Client: The target is the DUF2922 domain-containing protein from Eubacteriales: MPTATQKVVRLVFTVAGGGTFSMTLPSPRADLTQAEVEQVMDLLIEKNIFELPDGDLVAKRDAKIIETVTEDIFDPPVA

The starting nanobody, numbered sequentially along its chain, is: EVQVVESGGGLVQPGGSLRLSCAASGFSVLLARSDIAWYRQAPGNQHERVAIIDSGGSTDYPDSVKGRFTISRDNAKNTGYLQMNSLKSEDTAVYYCARILKLLTPTMGSAYWGQGTQVTVSS

Folding the sequences together gives this model.
């Protein structure tokens, strides 16, 4: 059975007006550490490059590496 | 906040040597994994990269300085160095250090620059 694996990194921040903002990035670097991810999040808060309707990013809330494994059970018939 | 400060410039005779330093502070984990590059700009010219070193120590130089300039780094001090030997009058320029932070993906990065240090090679 062919198997496909995809990884993304998802970051979640709190915003000034309340609520959260999340972003998902494909193909994260394989050697990421917690310290690197936290410093990237702090850098994104400091630069404040997003124009969000609920205000600026204010704090880190969550970060995850999400791995999706897809096993091919059946494909469409080839003509 | 990332800060980058160059030092070590000055006036030197042709054939002489200088060692430039690139001290950085802030986000120390990201700095340790950054690329360090040196650029120069003479009046009226575009920036020219003269050296780059990645976090693993791999280096690259343009032909104009190859064999004369050597870039190095000391991650414990968050400092990069440019050793410039056999200096020529055409090396006269303001030298800038860049710290190129690698973020979460291979294509995502952020660059920080210092104010520059003047190198003058006077015959």
């Amino acid at each position: 059975m062919p198997t496909a694996t995809q990884k993304v990194v998802r970051l979640v921040f709190t915003v000034a007006g309340g609520g959260t903002f999340s972003m998902t990035l494909p193909s994260p670097r394989a050697d990421l550490t917690q310290a690197e991810v936290e410093q990237v999040m702090d850098l994104l808060i400091e630069k404040n490059i997003f124009e969000l309707p609920d205000g600026d990013l204010v704090a880190k809330r969550d970060a995850k590496i999400i791995e999706t494994v897809t096993e091919d059970i059946f494909d469409p018939p080839v003509a | 906040e990332v800060q980058v400060v160059e030092s070590g410039g000055g006036l030197v005779q042709p054939g002489g040597s200088l060692r430039l330093s690139c001290a950085a502070s802030g986000f120390s984990v990201l700095l340790a994994r950054s690329d360090i590059a040196w650029y120069r700009q003479a009046p009226g010219n575009q920036h020219e990269r003269v050296a780059i070193i990645d976090s693993g120590g791999s280096t690259d130089y343009p032909d104009s300085v190859k064999g004369r300039f050597t870039i190095s780094r000391d991650n414990a001090k968050n400092t990069g160095y440019l050793q410039m030997n056999s200096l020529k009058s055409e090396d006269t320029a303001v030298y800038y250090c860049a710290r190129i932070l690698k973020l979460l993906t291979p294509t995502m990065g952020s660059a920080y620059w210092g104010q520059g240090t003047q190198v003058t090679v006077s015959s």

Consultant: Every binding verdict here, like every structure, comes from prediction rather than measurement.

Client: What does L104M do to the nanobody?

Consultant: Predicted binding is greatly reduced. Leu104, in CDR3, nestles among the target's Val9, Leu11, Leu25, Leu32, Val37 and Val40, and shares a backbone hydrogen bond with target Arg29. The methionine candidate cannot be placed reliably. This hydrophobic pocket probably suits compact, branched leucine better than a longer, flexible chain.

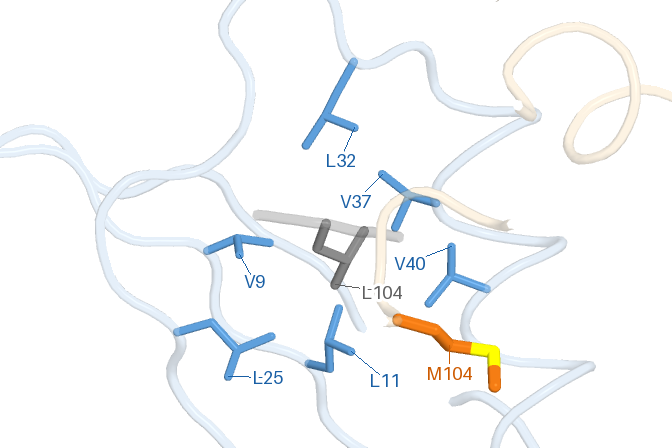
L104M overlaid on the baseline pose, with the old side chain gray, the new one orange, and target Val9, Leu11, Leu25, Leu32, Val37 and Val40 blue. Only one of the repeated predictions is pictured each time, with dashes for its possible hydrogen bonds; the description keeps to bonds found in a majority of the models.

Client: How about F27V with R33K, both in CDR1?

Consultant: They reduce predicted binding. Phe27 lies against the target helix at Gln39, Asp42, Leu43 and Glu46, while Arg33 forms salt bridges with target Asp31 and Glu36. The new contacts are uncertain. Valine may cover less of the helix, and lysine presents its charge differently, but either edit could be responsible.

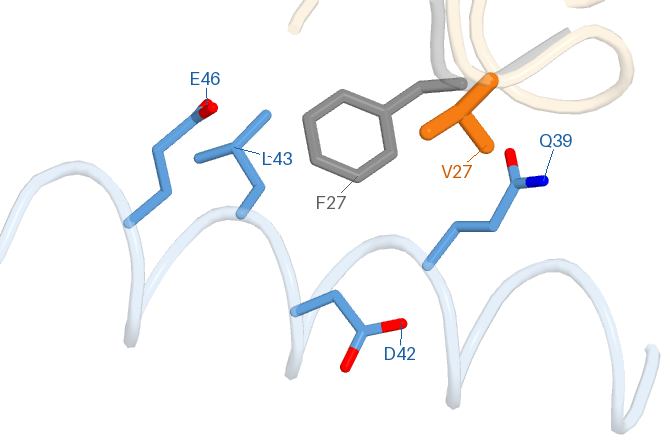
F27V overlaid on the baseline pose beside target Gln39, Asp42, Leu43 and Glu46.

Client: And F27L with L30K?

Consultant: Predicted binding is sharply reduced, and no dependable pose emerges. Besides losing the Phe27 ring, this candidate puts a charge where Leu30 rests against target Gln39 and Val40. Burying that charge could be costly, though the edits are not separated.

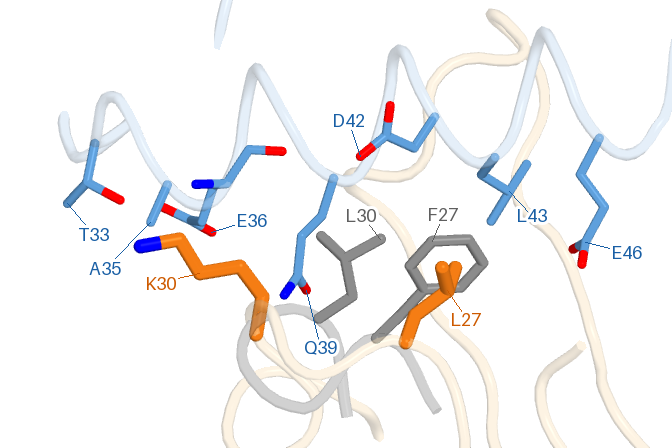
L30K and F27L overlaid near target Glu36, Gln39, Asp42 and Leu43.

Client: What about L30D alone?

Consultant: It greatly reduces predicted binding. There is no trustworthy pose to inspect, but the single edit implicates position 30. Together with the lysine result, it suggests that the surface around target Val40 prefers a nonpolar partner.

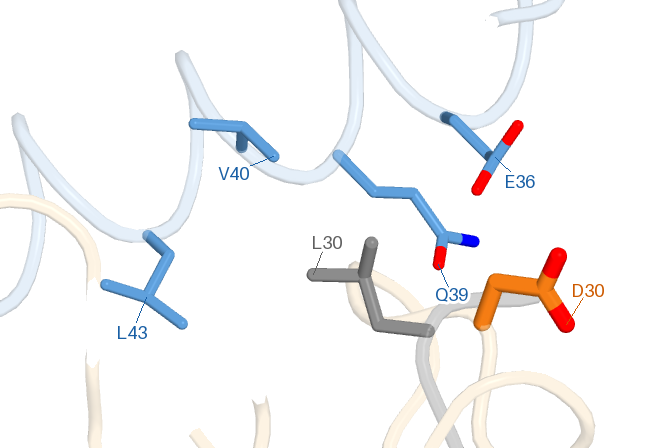
L30D overlaid near target Glu36, Gln39, Val40 and Leu43.

Client: What happens with V29L and K102G?

Consultant: Predicted binding is much reduced, so the starting design remains the baseline. Val29 fits against target Ala35, Glu36 and Gln39, while Lys102 in CDR3 only grazes target Arg29. The candidate's placement is unresolved. Leucine might crowd the helix, or glycine might loosen the loop.

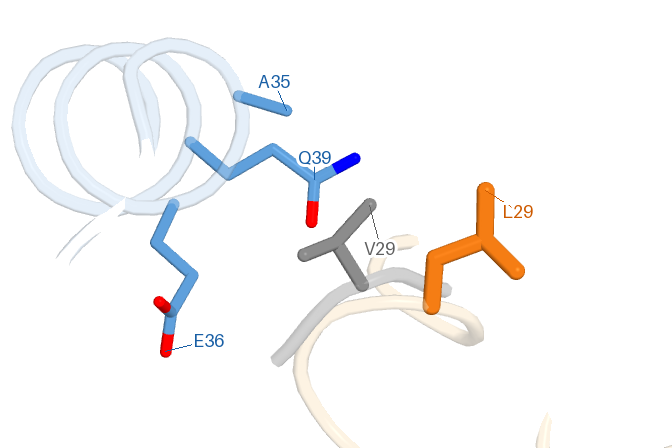
V29L overlaid beside target Ala35, Glu36 and Gln39.

Client: What does A111D do in CDR3?

Consultant: Predicted binding is improved, and this becomes the baseline. Neither alanine nor aspartate keeps a contact with the target, although the binder's Lys102 now settles against target Arg29. An indirect effect on loop shape is possible, but the contacts do not establish the cause.

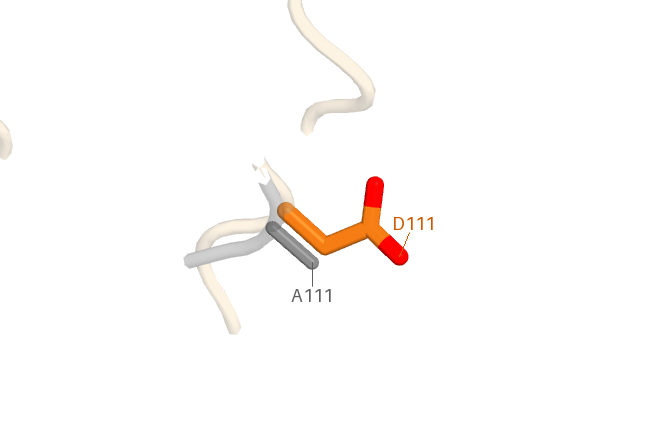
A111D, with no target residue close enough to be drawn.

Client: How does D35E with Y112L compare?

Consultant: Predicted binding is strongly reduced. Asp35 in CDR1 has no lasting target contact, and Tyr112 in CDR3 merely brushes target Leu43 and Lys47. The candidate has no reliable pose, and those sparse contacts do not explain the loss.

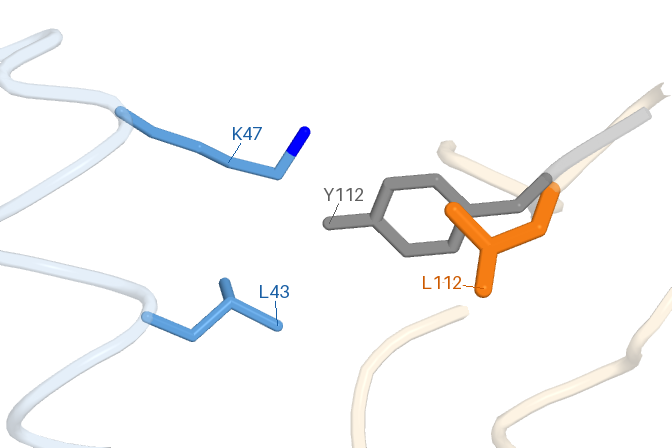
Y112L overlaid near target Leu43 and Lys47.

Client: And R33Q with K102W?

Consultant: The pair greatly reduces predicted binding. Glutamine cannot make Arg33's salt bridges to target Asp31 and Glu36, and tryptophan adds bulk where Lys102 meets target Arg29. Either could matter, and the new arrangement is too uncertain to say more.

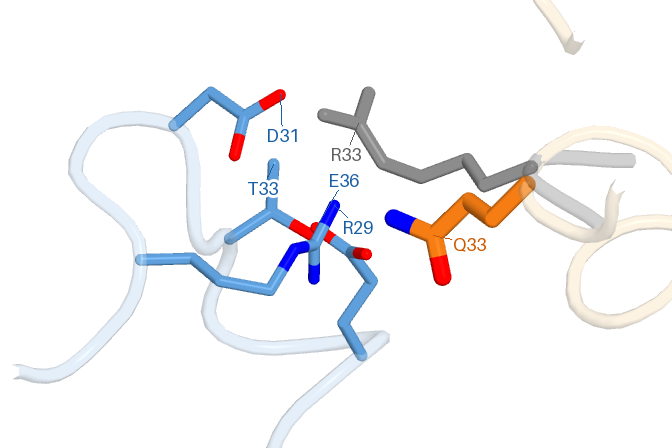
R33Q overlaid near target Arg29, Asp31, Thr33 and Glu36.

Client: What about F27S with V29N?

Consultant: Predicted binding is heavily reduced, with no convincing placement. Phe27 and Val29 together cover the target helix from Ala35 to Glu46. Replacing both with small polar residues plausibly gives up much of that packing.

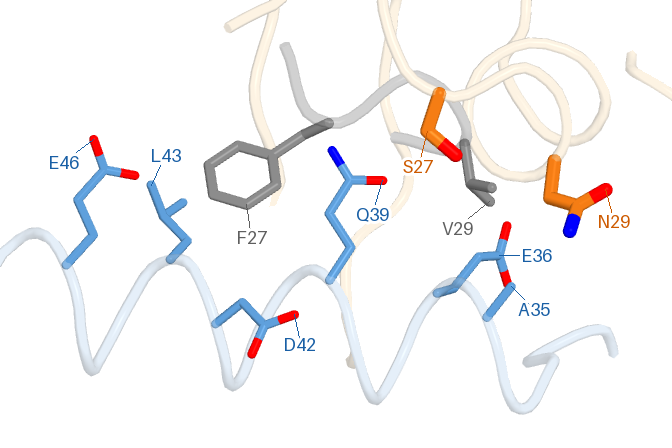
V29N and F27S with target Ala35, Glu36, Gln39, Asp42, Leu43 and Glu46.

Client: What does M108W do?

Consultant: On this baseline, predicted binding is greatly reduced. Met108 in CDR3 leans on target Leu25, while the tryptophan's contacts cannot be assigned with confidence. Its rigid ring may be hard to accommodate in the loop as it stands.

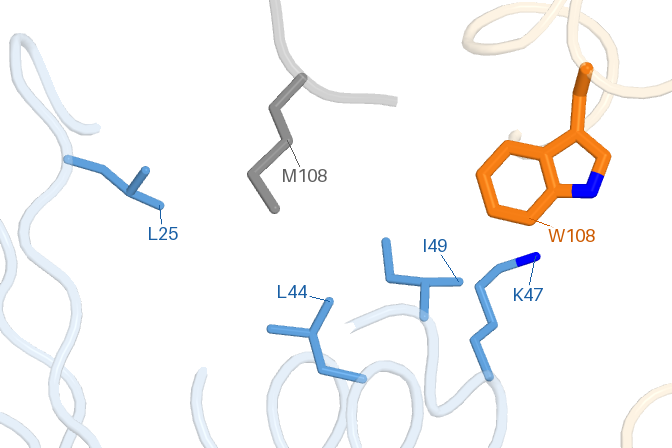
M108W overlaid near target Leu25, Leu44, Lys47 and Ile49.

Client: How about G109R with S110F, further along CDR3?

Consultant: They improve predicted binding, and both join the baseline. Ser110 hardly reaches target Lys47, whereas Phe110 packs against it, as the binder's Tyr112 now does too. Lys102 loses its packing with target Arg29, and position 109 has no steady contact before or after. A ring against lysine's hydrocarbon stem is a plausible gain, though Arg109 could contribute indirectly.

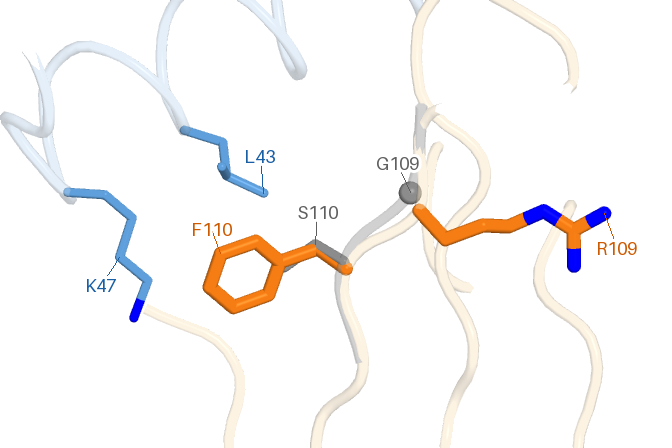
S110F and G109R with target Leu43 and Lys47.

Client: What comes of L101I with F110I?

Consultant: Predicted binding is essentially unchanged, so the baseline stays. Position 101 in CDR3 gives up a faint touch on target Leu43, while Ile110 reaches both that leucine and target Lys47. An aromatic ring seems unnecessary at 110.

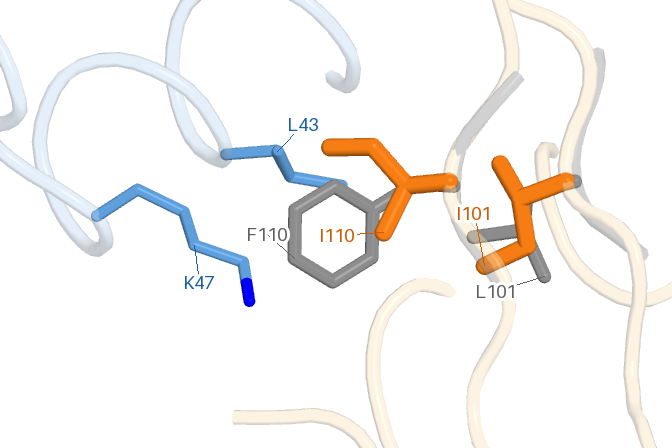
F110I and L101I with target Leu43 and Lys47.

Client: And R33V with M108V?

Consultant: Predicted binding is severely reduced. Val33 loses the salt bridges and only skims target Arg29 and Glu36, while Val108 no longer holds target Leu25. Target Arg29 also loses its hydrogen bond with the binder's Leu103 and its packing with Pro106. Both loops lose contacts, so neither edit can be singled out.

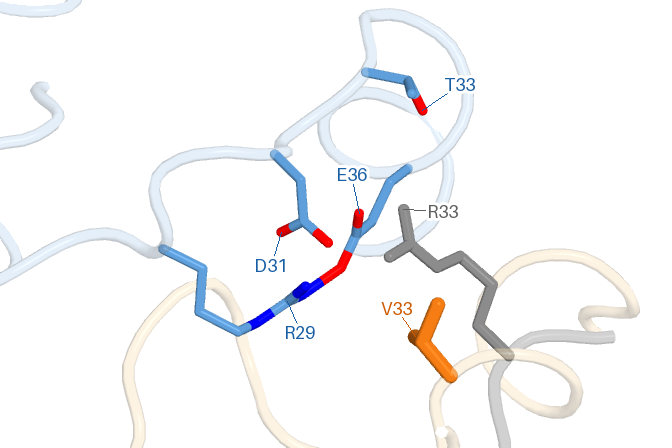
R33V with target Arg29, Asp31, Thr33 and Glu36.

Client: What about R33S with F110I?

Consultant: This leaves predicted binding about the same, and neither edit is kept. Ser33 trades the salt bridges for a hydrogen bond to target Glu36. Ile110 only grazes target Lys47, Tyr112 stops packing there, and Lys102 moves against the similarly charged target Arg29. So the salt bridges appear dispensable here, perhaps because serine keeps a polar link.

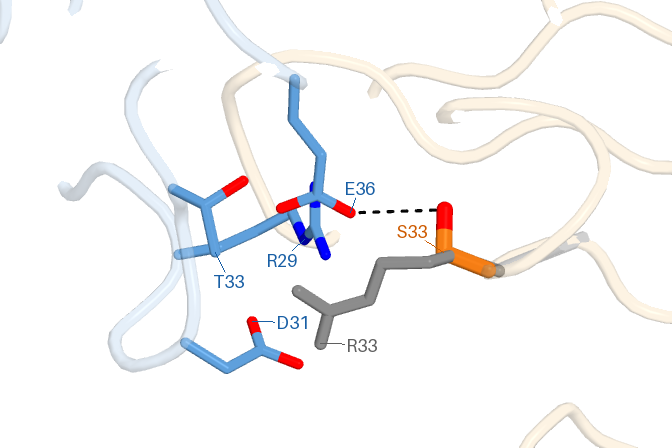
R33S with target Arg29, Asp31, Thr33 and Glu36.

Client: How does R109K with F110A fare?

Consultant: Predicted binding is roughly unchanged, and the baseline stands. Lys109, like arginine, has no regular target partner. Ala110 gives up the packing on target Lys47 and just brushes Leu43. That cautions against crediting the earlier gain to the phenylalanine ring alone.

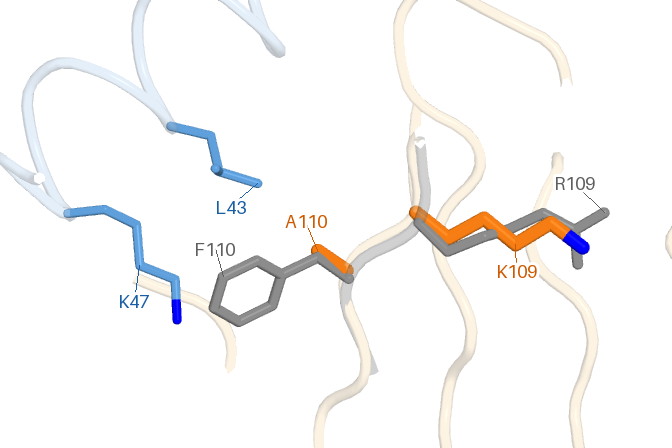
F110A and R109K with target Leu43 and Lys47.

Client: What about M108W with Y112L?

Consultant: Predicted binding is improved, and both edits enter the baseline. Where methionine meets only target Leu25, Trp108 spans target Met23, Leu25 and Leu44. Leu112 retains just a light touch on target Lys47. Elsewhere, Phe110 gains target Leu43 and framework Val2 gains a backbone hydrogen bond to target Glu46, while Val29 and Thr105 lose their packing on target Ala35 and Leu25, respectively.

Both edits appear in earlier candidates with greatly reduced predicted binding. The smaller residue at 112 may let tryptophan settle onto this hydrophobic patch, but Arg109 and Phe110 are also new since then and could be what accommodates it.

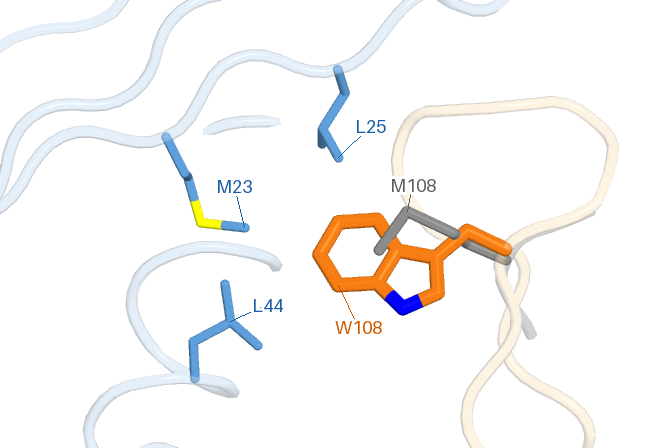
M108W with target Met23, Leu25 and Leu44.

Client: What does F27L with L30I give?

Consultant: Predicted binding is effectively unchanged, so the pair is not adopted. Leu27 keeps target Gln39 and Leu43 but drops Asp42 and Glu46. Ile30 packs against target Glu36 instead of Val40, preserving the packing and backbone hydrogen bond with Gln39. This points to lysine as the likelier problem in the earlier F27L and L30K candidate, although the baseline differs.

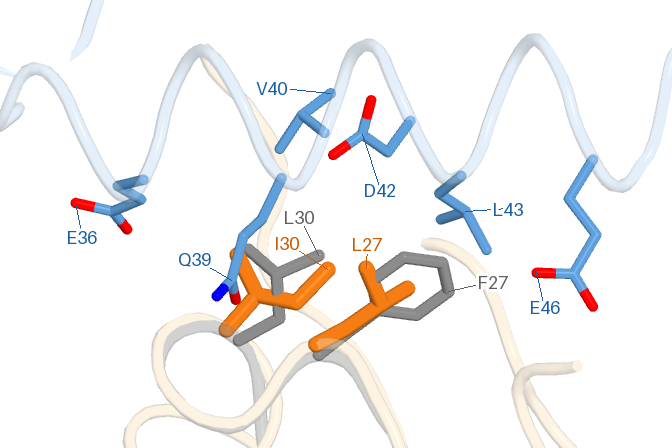
L30I and F27L with target Glu36, Gln39, Val40, Asp42, Leu43 and Glu46.

Client: And V29A with R33Y?

Consultant: These reduce predicted binding. Ala29 keeps its backbone hydrogen bond to target Gln39, but its packing shifts from Glu36 and Gln39 to Ala35 and Glu36. Tyr33 barely reaches target Arg29 and Glu36, and Phe27 slips off target Glu46. Losing the salt bridges with no replacement bond may matter, as may the smaller side chain at 29.

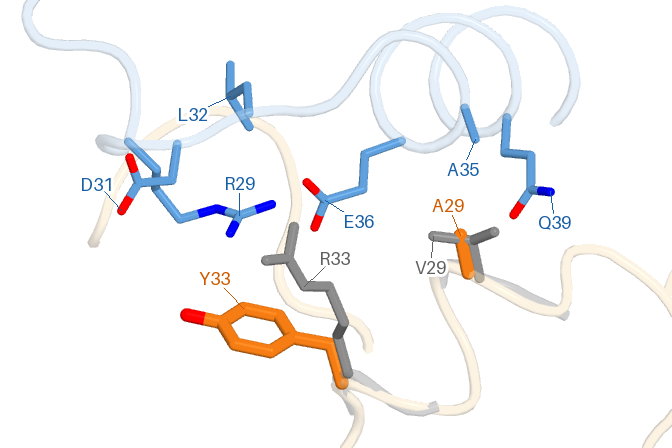
V29A and R33Y with target Arg29, Asp31, Ala35, Glu36 and Gln39.

Client: How about F27W with L104F?

Consultant: Predicted binding is greatly reduced. Phe104 still occupies the pocket and keeps its backbone bond, but misses target Val37, while Trp27 misses target Asp42. The binder's Leu103 and Pro106 lose their respective hydrogen bond and packing with target Arg29, and Arg33 stops packing on target Glu36. The larger rings may displace their neighbors, though their separate effects are unknown.

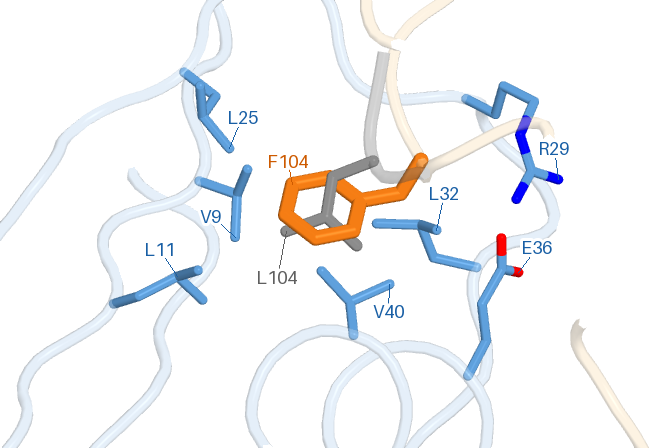
L104F with target Val9, Leu11, Leu25, Arg29, Leu32, Glu36 and Val40.

Client: Which design is best overall?

Consultant: The baseline carrying M108W, G109R, S110F, A111D and Y112L. Its predicted binding is greatly improved over the start, with moderate confidence in the modelled interface. Its sequence is: EVQVVESGGGLVQPGGSLRLSCAASGFSVLLARSDIAWYRQAPGNQHERVAIIDSGGSTDYPDSVKGRFTISRDNAKNTGYLQMNSLKSEDTAVYYCARILKLLTPTWRFDLWGQGTQVTVSS

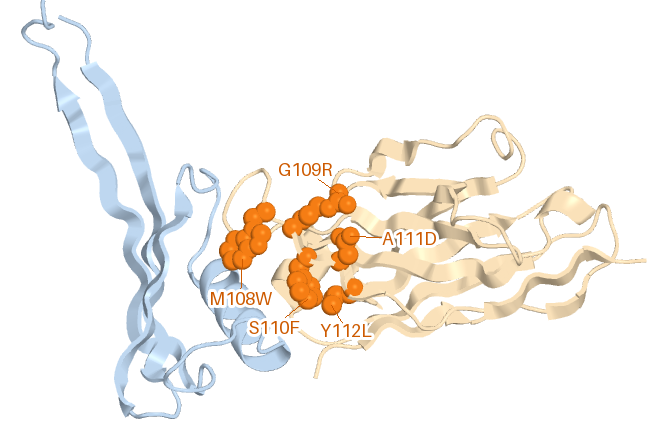
The whole final complex, with the target pale blue, the binder pale orange and side chains that differ from the start as orange spheres.

Client: So what does this target want from a binder?

Consultant: The predictions favor leucine at 104 in the target's hydrophobic pocket, with the backbone at 103 and 104 hydrogen-bonded to target Arg29. Along the target helix around Gln39, they favor nonpolar CDR1 residues: phenylalanine or leucine at 27, valine at 29, and leucine or isoleucine at 30. Position 33 does best with a polar link to target Glu36, from arginine or, in one paired candidate, serine.

Tryptophan at 108 covers target Met23, Leu25 and Leu44, but is favored only alongside the other edits at 109 to 112. Within that stretch, 110 tolerates phenylalanine, isoleucine or alanine, and Asp111 helps without a steady target contact.

The predictions argue against methionine at 104 and charge at 30. Less certainly, because the edits come in pairs, they also disfavor small polar residues at 27 and 29, larger rings at 27 and 104, and replacements at 33 that leave no bond to the target's acidic patch.